The surface that the binder covers on this Armadillo segment polarity protein from Strongyloidea is mostly helical, with nonpolar side chains lying among arginines and polar groups. The binder is a 63-residue minibinder that meets it with two helices and their connecting loop. All structures and outcomes here come from computation, not from measurement.

Target sequence: MFLCKTHKLLIFFISENNAIIRLINAYNRQDCSTIFVQEQIVTVLSRLAARRYEEALVSQGAVPMLLEMLTVTDTQHSDYCRRIRYKAAVCIGTLAATGVGLKALYVNQGNSGVYVTPKTIQSCCRRNL

Starting binder: MSPTVQFFEDDLAELKGNMSPLPKKDRAQALPVIADALKAMVKESGSPEAKKLTDEFIAEMEQ

Co-folded model of the target and the binder:
């Protein structure tokens, strides 16, 4: 894990207008970020993954967030949470098809408490459809 | 229309579908976060058409 000062300086220089890190920071800064905000975040990130931004998503730290989103629940907004889980699973599946994404997924399994395999991704997609 | 602009238009259509059914209060929570990211994408793209589409989306969601 990079030191906050060093990481902040690098992000400011390289990614001041970077949509990916802005979305990740928004997710992390609100302990209670709403289900509605989370769906929009994962919507944009999954669309970026589909457009060949996999390496940027991994390098800027999206994998831990996506792994958390795989298990999001809220009994009052179950349809919304199902969509979030589905989009996170699709995004993770796109990342897993790349070498850098697959490595990041394996590295992050212990941090998130979620173990991602091809079977796990397929199960999440079935459950959320 | 260029393929890049078409992909961006599709992104906005999905976000509109997510957000339009929300009460205005809940849209107002999500919109600043998403608008900030969309504007960064527009700036990186350098596309006047992407800017126009994004500005229209933001105005629509603010209603």
């Amino acid at each position: 894990m990079f030191l906050c000062k060093t990481h902040k300086l690098l992000i400011f220089f390289i990614s001041e207008n970077n949509a990916i890190i802005r979305l990740i920071n928004a997710y992390n800064r609100q302990d209670c970020s709403t289900i509605f905000v989370q769906e929009q975040i994962v919507t944009v990130l999954s669309r970026l993954a589909a457009r060949r931004y996999e390496e940027a998503l991994v390098s800027q730290g999206a994998v831990p967030m996506l792994l958390e989103m795989l298990t999001v629940t809220d009994t009052q907004h179950s349809d919304y949470c199902r969509r979030i889980r589905y989009k996170a699973a699709v995004c993770i599946g796109t990342l897993a098809a790349t070498g850098v994404g697959l490595k990041a997924l394996y590295v992050n399994q212990g941090n998130s408490g979620v173990y991602v395999t091809p079977k796990t991704i397929q199960s999440c997609c079935r459950r959320n459809l | 229309m260029s393929p890049t602009v078409q992909f961006f238009e599709d992104d906005l259509a999905e976000l509109k579908g997510n957000m339009s059914p929300l009460p205005k209060k809940d849209r107002a929570q999500a919109l600043p976060v998403i608008a900030d990211a969309l504007k960064a994408m527009v700036k990186e793209s350098g596309s006047p058409e992407a800017k126009k589409l994004t500005d229209e989306f933001i105005a629509e969601m603010e209603q």

Each variant is made from, and compared with, the best design so far, called the reference.

The first variant changes D to L at position 26 and A to G at position 37, helix 2 residues that rest on target F36 and on target A19 and L23, respectively. Predicted binding is far weaker. The binder lies differently, with its L26 against target L67 and L105. Glycine may loosen the helix, though either change could be responsible.

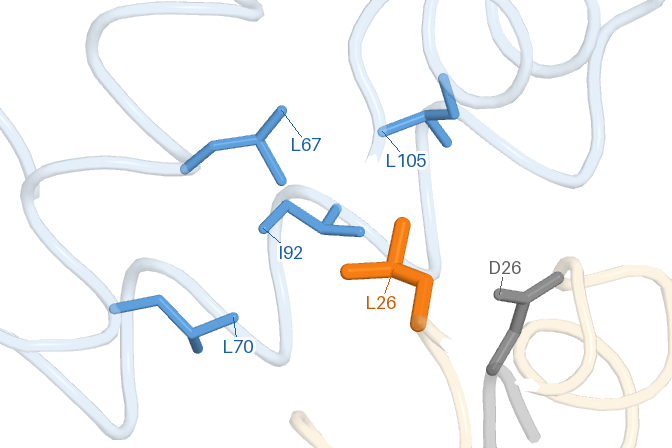
D to L at position 26, old binder overlaid on the new pose, with the old side chain gray, the new orange, and target L67, L70, I92 and L105 blue. In every panel, a dashed line is a polar contact in that particular model; a bond that most other predictions lack is treated as absent in the text.

In helix 1, P to E at position 3 and S to T at position 20 replace residues with no lasting target contact. The pair is predicted to boost binding and is carried forward. The backbone of binder E3 hydrogen-bonds to target R51, binder F7 reaches target L48, and binder T20 stays free. Removing proline may help the helix settle, and an acid suits the nearby arginine.

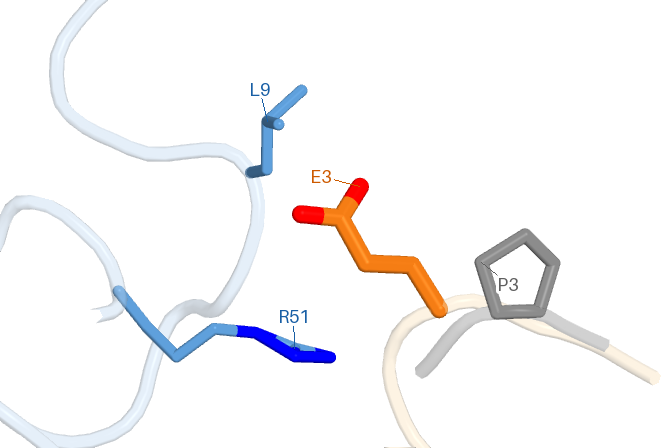
P to E at position 3, old binder overlaid on the new pose, near target L9 and R51.

Next come M to L at position 19, which touches target Q40, and A to S at position 37, which touches target L23. The variant is far inferior by the score. Both residues keep their partners, but the binder shifts. A hydroxyl may be unwelcome against leucine, although its effect is not isolated.

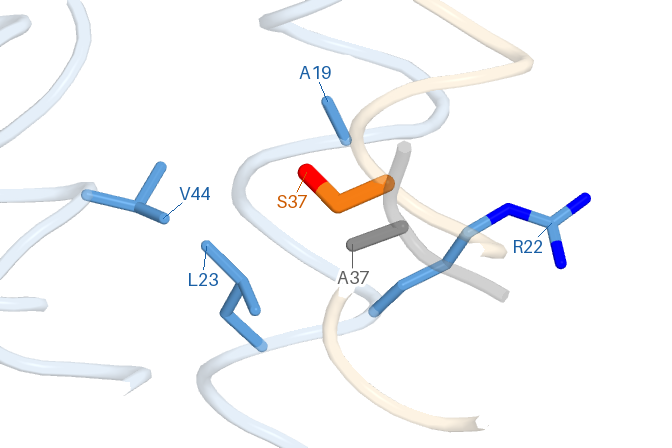
A to S at position 37, with target A19, R22, L23 and V44.

D to R at position 10 reverses a charge paired with target R47, while A to N at position 30 enlarges a residue lying against target V37. Together they are predicted to diminish binding greatly. No reliable bound arrangement emerges, so charge repulsion and crowding are only plausible explanations.

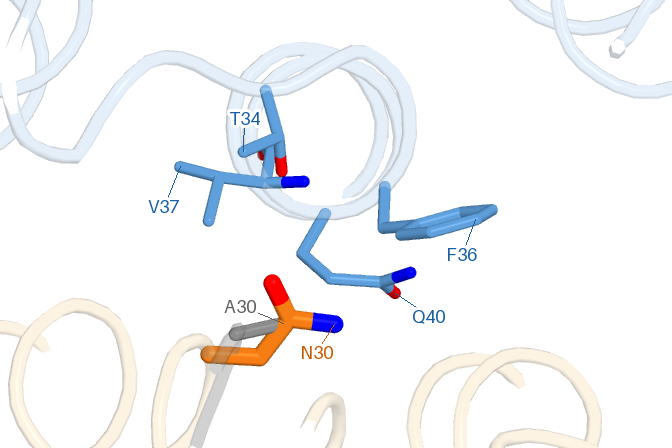
A to N at position 30, with target T34, F36, V37 and Q40.

In the loop, P to K at position 21 replaces a residue without a regular target partner. Much weaker binding is predicted. The lysine grazes target Y80, and the binder shifts, losing helix 1 contacts with target R47, L48 and R51 while gaining others. Proline's rigidity probably helps position the helices.

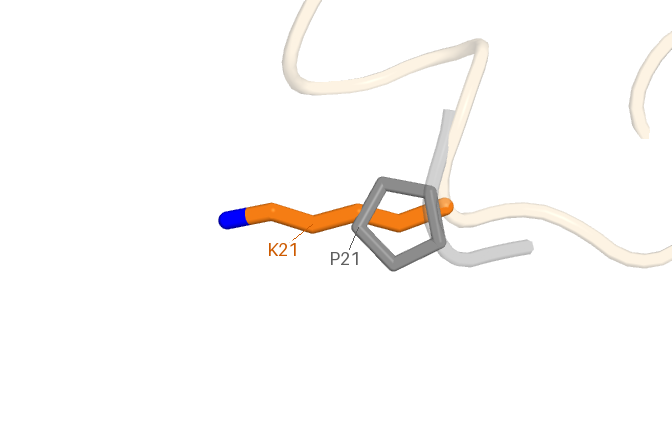
P to K at position 21, with no target residue close enough to draw.

Another variant joins D to L at position 26, beside target F36, with D to N at position 36, which forms a salt bridge with target R22. By the score it is far inferior. Leucine still meets F36, and asparagine hydrogen-bonds to R22. The lost charge pair may matter, but this variant cannot separate the changes.

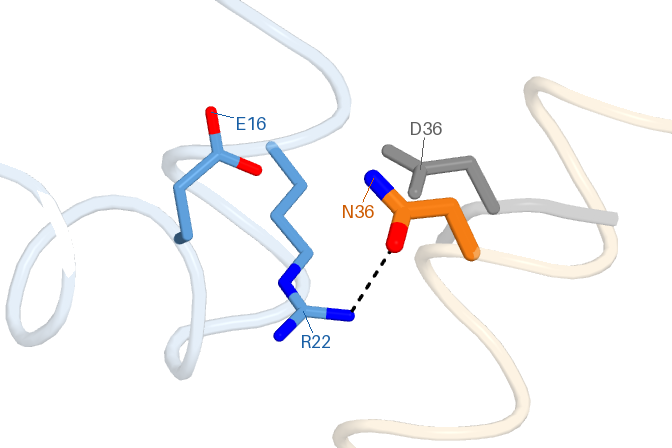
D to N at position 36, with target E16 and R22.

Q to E at position 6 alters a helix 1 residue that just brushes target R51. Predicted binding is weaker. The glutamate finds no lasting partner, and binder F7 loses its hold on target R47 and L48. The contacts do not explain why an acid unsettles this region.

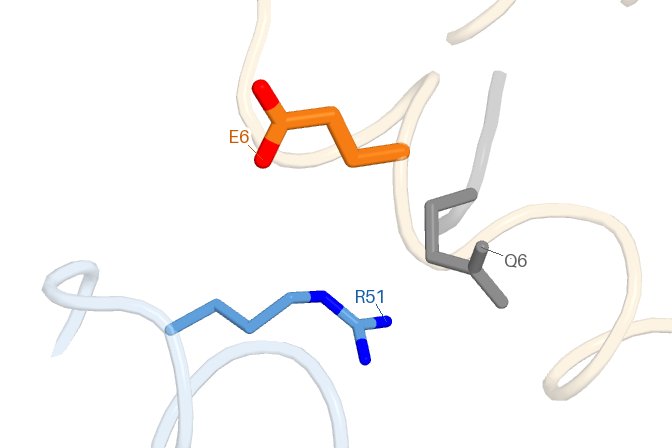
Q to E at position 6, with target R51.

In helix 2, A to E at position 37, against target L23, accompanies S to Y at position 45, which has no consistent contact. This is predicted to diminish binding sharply, and the binder cannot be placed with confidence. Burying a charge against leucine is a likely cost, though tyrosine's bulk may contribute.

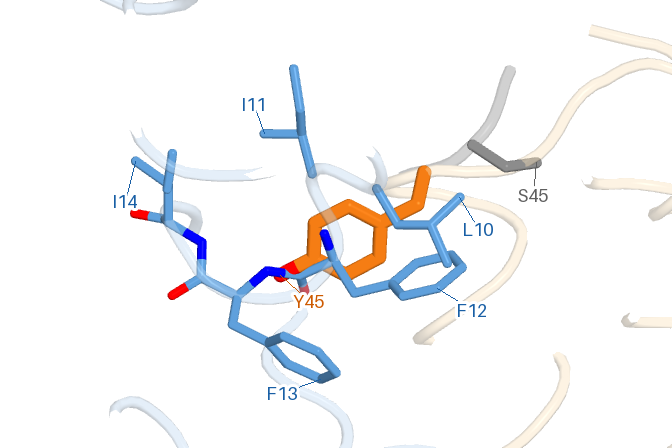
S to Y at position 45, overlaid on the earlier pose, with target L10, I11, F12, F13 and I14.

D to N at position 36 is now made alone, neutralizing the partner of target R22. Predicted binding is far weaker. Asparagine lies against the arginine and hydrogen-bonds to it, but cannot form a salt bridge. Since the two side chains are nearly the same size, charge appears to be what counts.

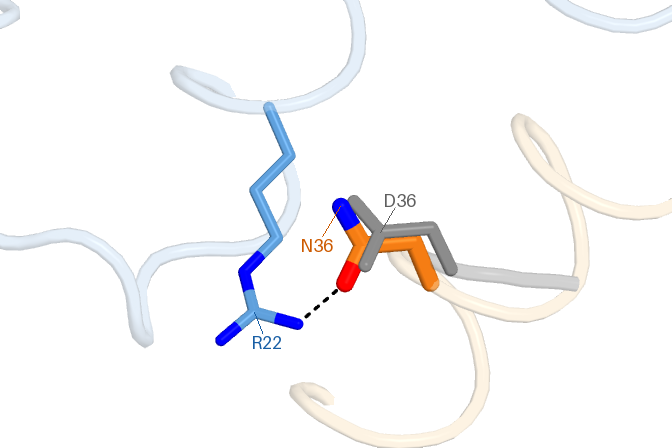
D to N at position 36, with target R22.

E to A at position 3 trims the residue whose backbone bonds to target R51. The result is inferior by the score. Alanine keeps no stable contact, even though it too offers a backbone amide. The earlier gain therefore seems to owe something to glutamate itself, perhaps through attraction to the arginine.

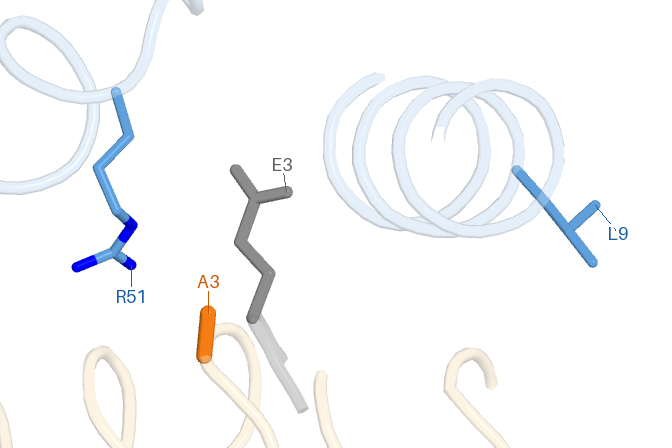
E to A at position 3, with target L9 and R51.

D to L at position 10 swaps an acid paired with target R47 for a hydrocarbon. The change is predicted to diminish binding greatly. Leucine scarcely reaches R47, and binder F7 slips from target R47 and L48. Binder D11 gains salt bridges to target R47 and R51, but these apparently cannot substitute for an acid at position 10.

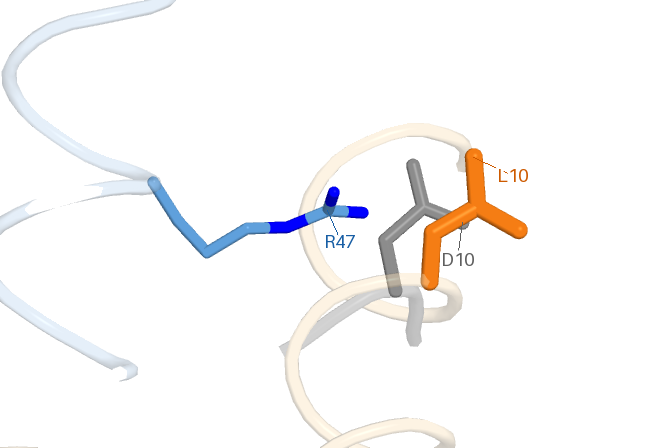
D to L at position 10, with target R47.

One residue along, D to L at position 11 replaces an acid that leans on target R47 without a salt bridge in the reference. Predicted binding is stronger, and this variant becomes the reference. Leucine fits against target T43, V44 and R47, while binder S45 gains target F12. Binder D10 gives up its bridge to target R47 but pairs with R51. Position 11 probably faces a largely nonpolar patch, including the arginine's carbon chain, which leucine can cover without the cost of stripping water from a charge.

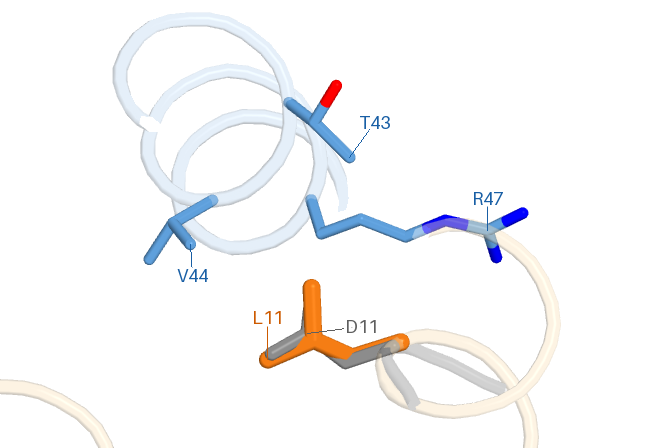
D to L at position 11, with target T43, V44 and R47.

L to Q at position 15 alters a residue nestled among target Q40, T43 and V44, and D to W at position 26 alters the neighbor of target F36. The combination is far inferior by the score, with no dependable placement. Lost nonpolar contact or tryptophan's size could each be the cause.

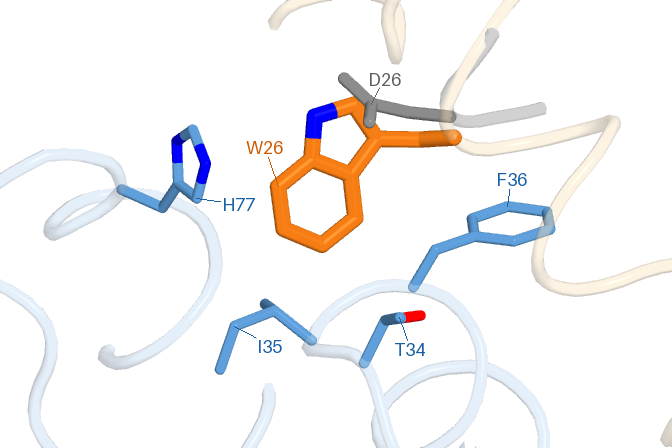
D to W at position 26, with target T34, I35, F36 and H77.

L to Y at position 15, again facing target Q40, T43 and V44, comes with A to S at position 30, on target V37. Predicted binding is much weaker. Tyrosine hydrogen-bonds to the Q40 backbone but loses V44, and serine only skims target T34, F36 and V37. The new bond seems a poor trade for close nonpolar fit.

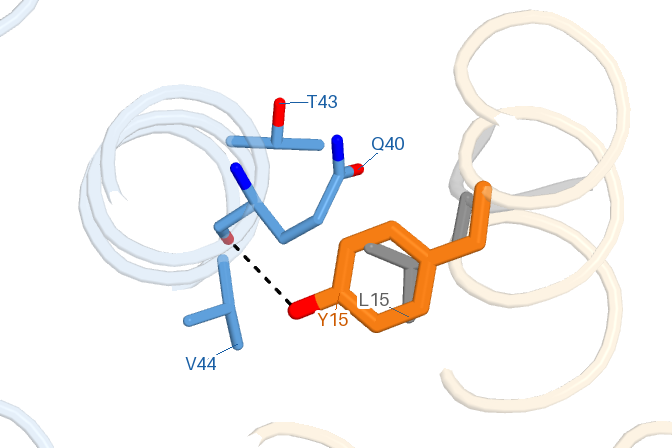
L to Y at position 15, with target Q40, T43 and V44.

F to V at position 7 removes a ring spanning target I11, F12, R47, L48 and R51, and D to W at position 36 removes the acid bridging to target R22. These changes are predicted to diminish binding severely. Valine retains only R51, and tryptophan rests on R22, with a backbone hydrogen bond but no charge pair. Both losses probably contribute.

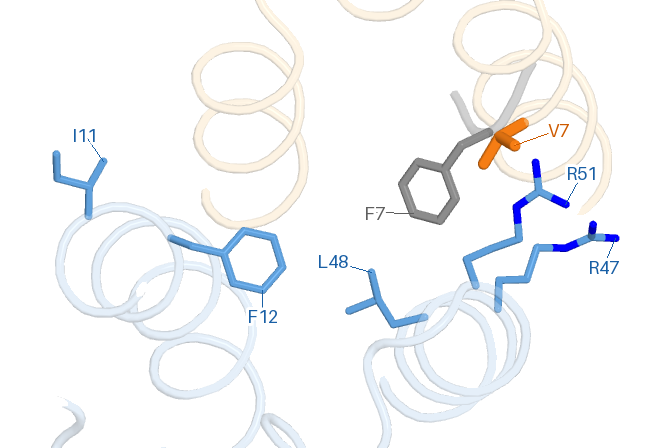
F to V at position 7, with target I11, F12, R47, L48 and R51.

E to T at position 14 replaces a residue that touches target T43 and bridges to R47 and K87, while I to Q at position 34 replaces one against target Q40. The variant is far inferior by the score. Threonine keeps T43 and hydrogen-bonds to R47, and glutamine makes only glancing contact with target Q40, I41 and V44. The missing salt bridges are a likely cause, though not an isolated one.

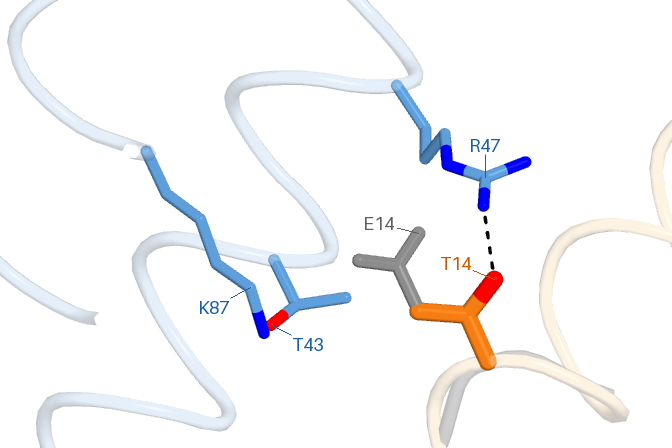
E to T at position 14, with target T43, R47 and K87.

The best design overall carries P to E at position 3, D to L at position 11 and S to T at position 20. Its predicted binding is far stronger than that of the starting binder, and its interface is modelled with confidence.

Final binder: MSETVQFFEDLLAELKGNMTPLPKKDRAQALPVIADALKAMVKESGSPEAKKLTDEFIAEMEQ

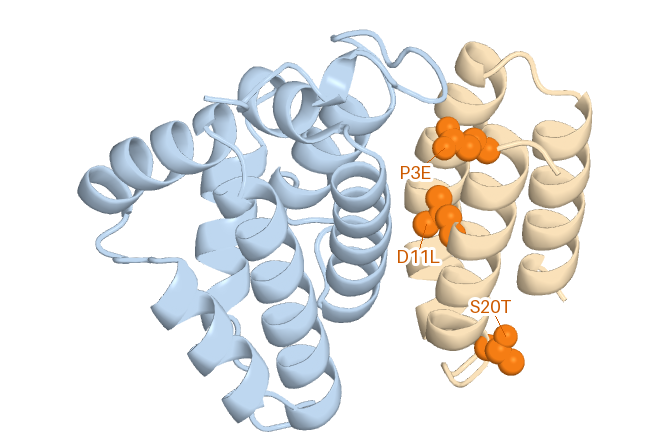
The final complex, with the target pale blue, the binder pale orange and side chains that differ from the start as orange spheres.

The predictions favor a nonpolar stripe along binder helix 1: an aromatic ring at position 7 against target I11, F12 and L48, and leucines at 11 and 15 over target T43 and V44. Acids belong beside this stripe, with binder D10 meeting target R51 and binder E14 meeting target R47 and K87. On helix 2, binder D36 supplies the charge for target R22. Glutamate is preferred to alanine at position 3, and proline to lysine at 21. Small nonpolar residues at 30 and 37 also appear suitable, although the evidence there, as at 7, 14 and 15, comes from paired changes. The predictions argue against neutralizing the paired acids, shrinking the ring, or placing polar groups against the target's nonpolar patches, even when a new hydrogen bond results.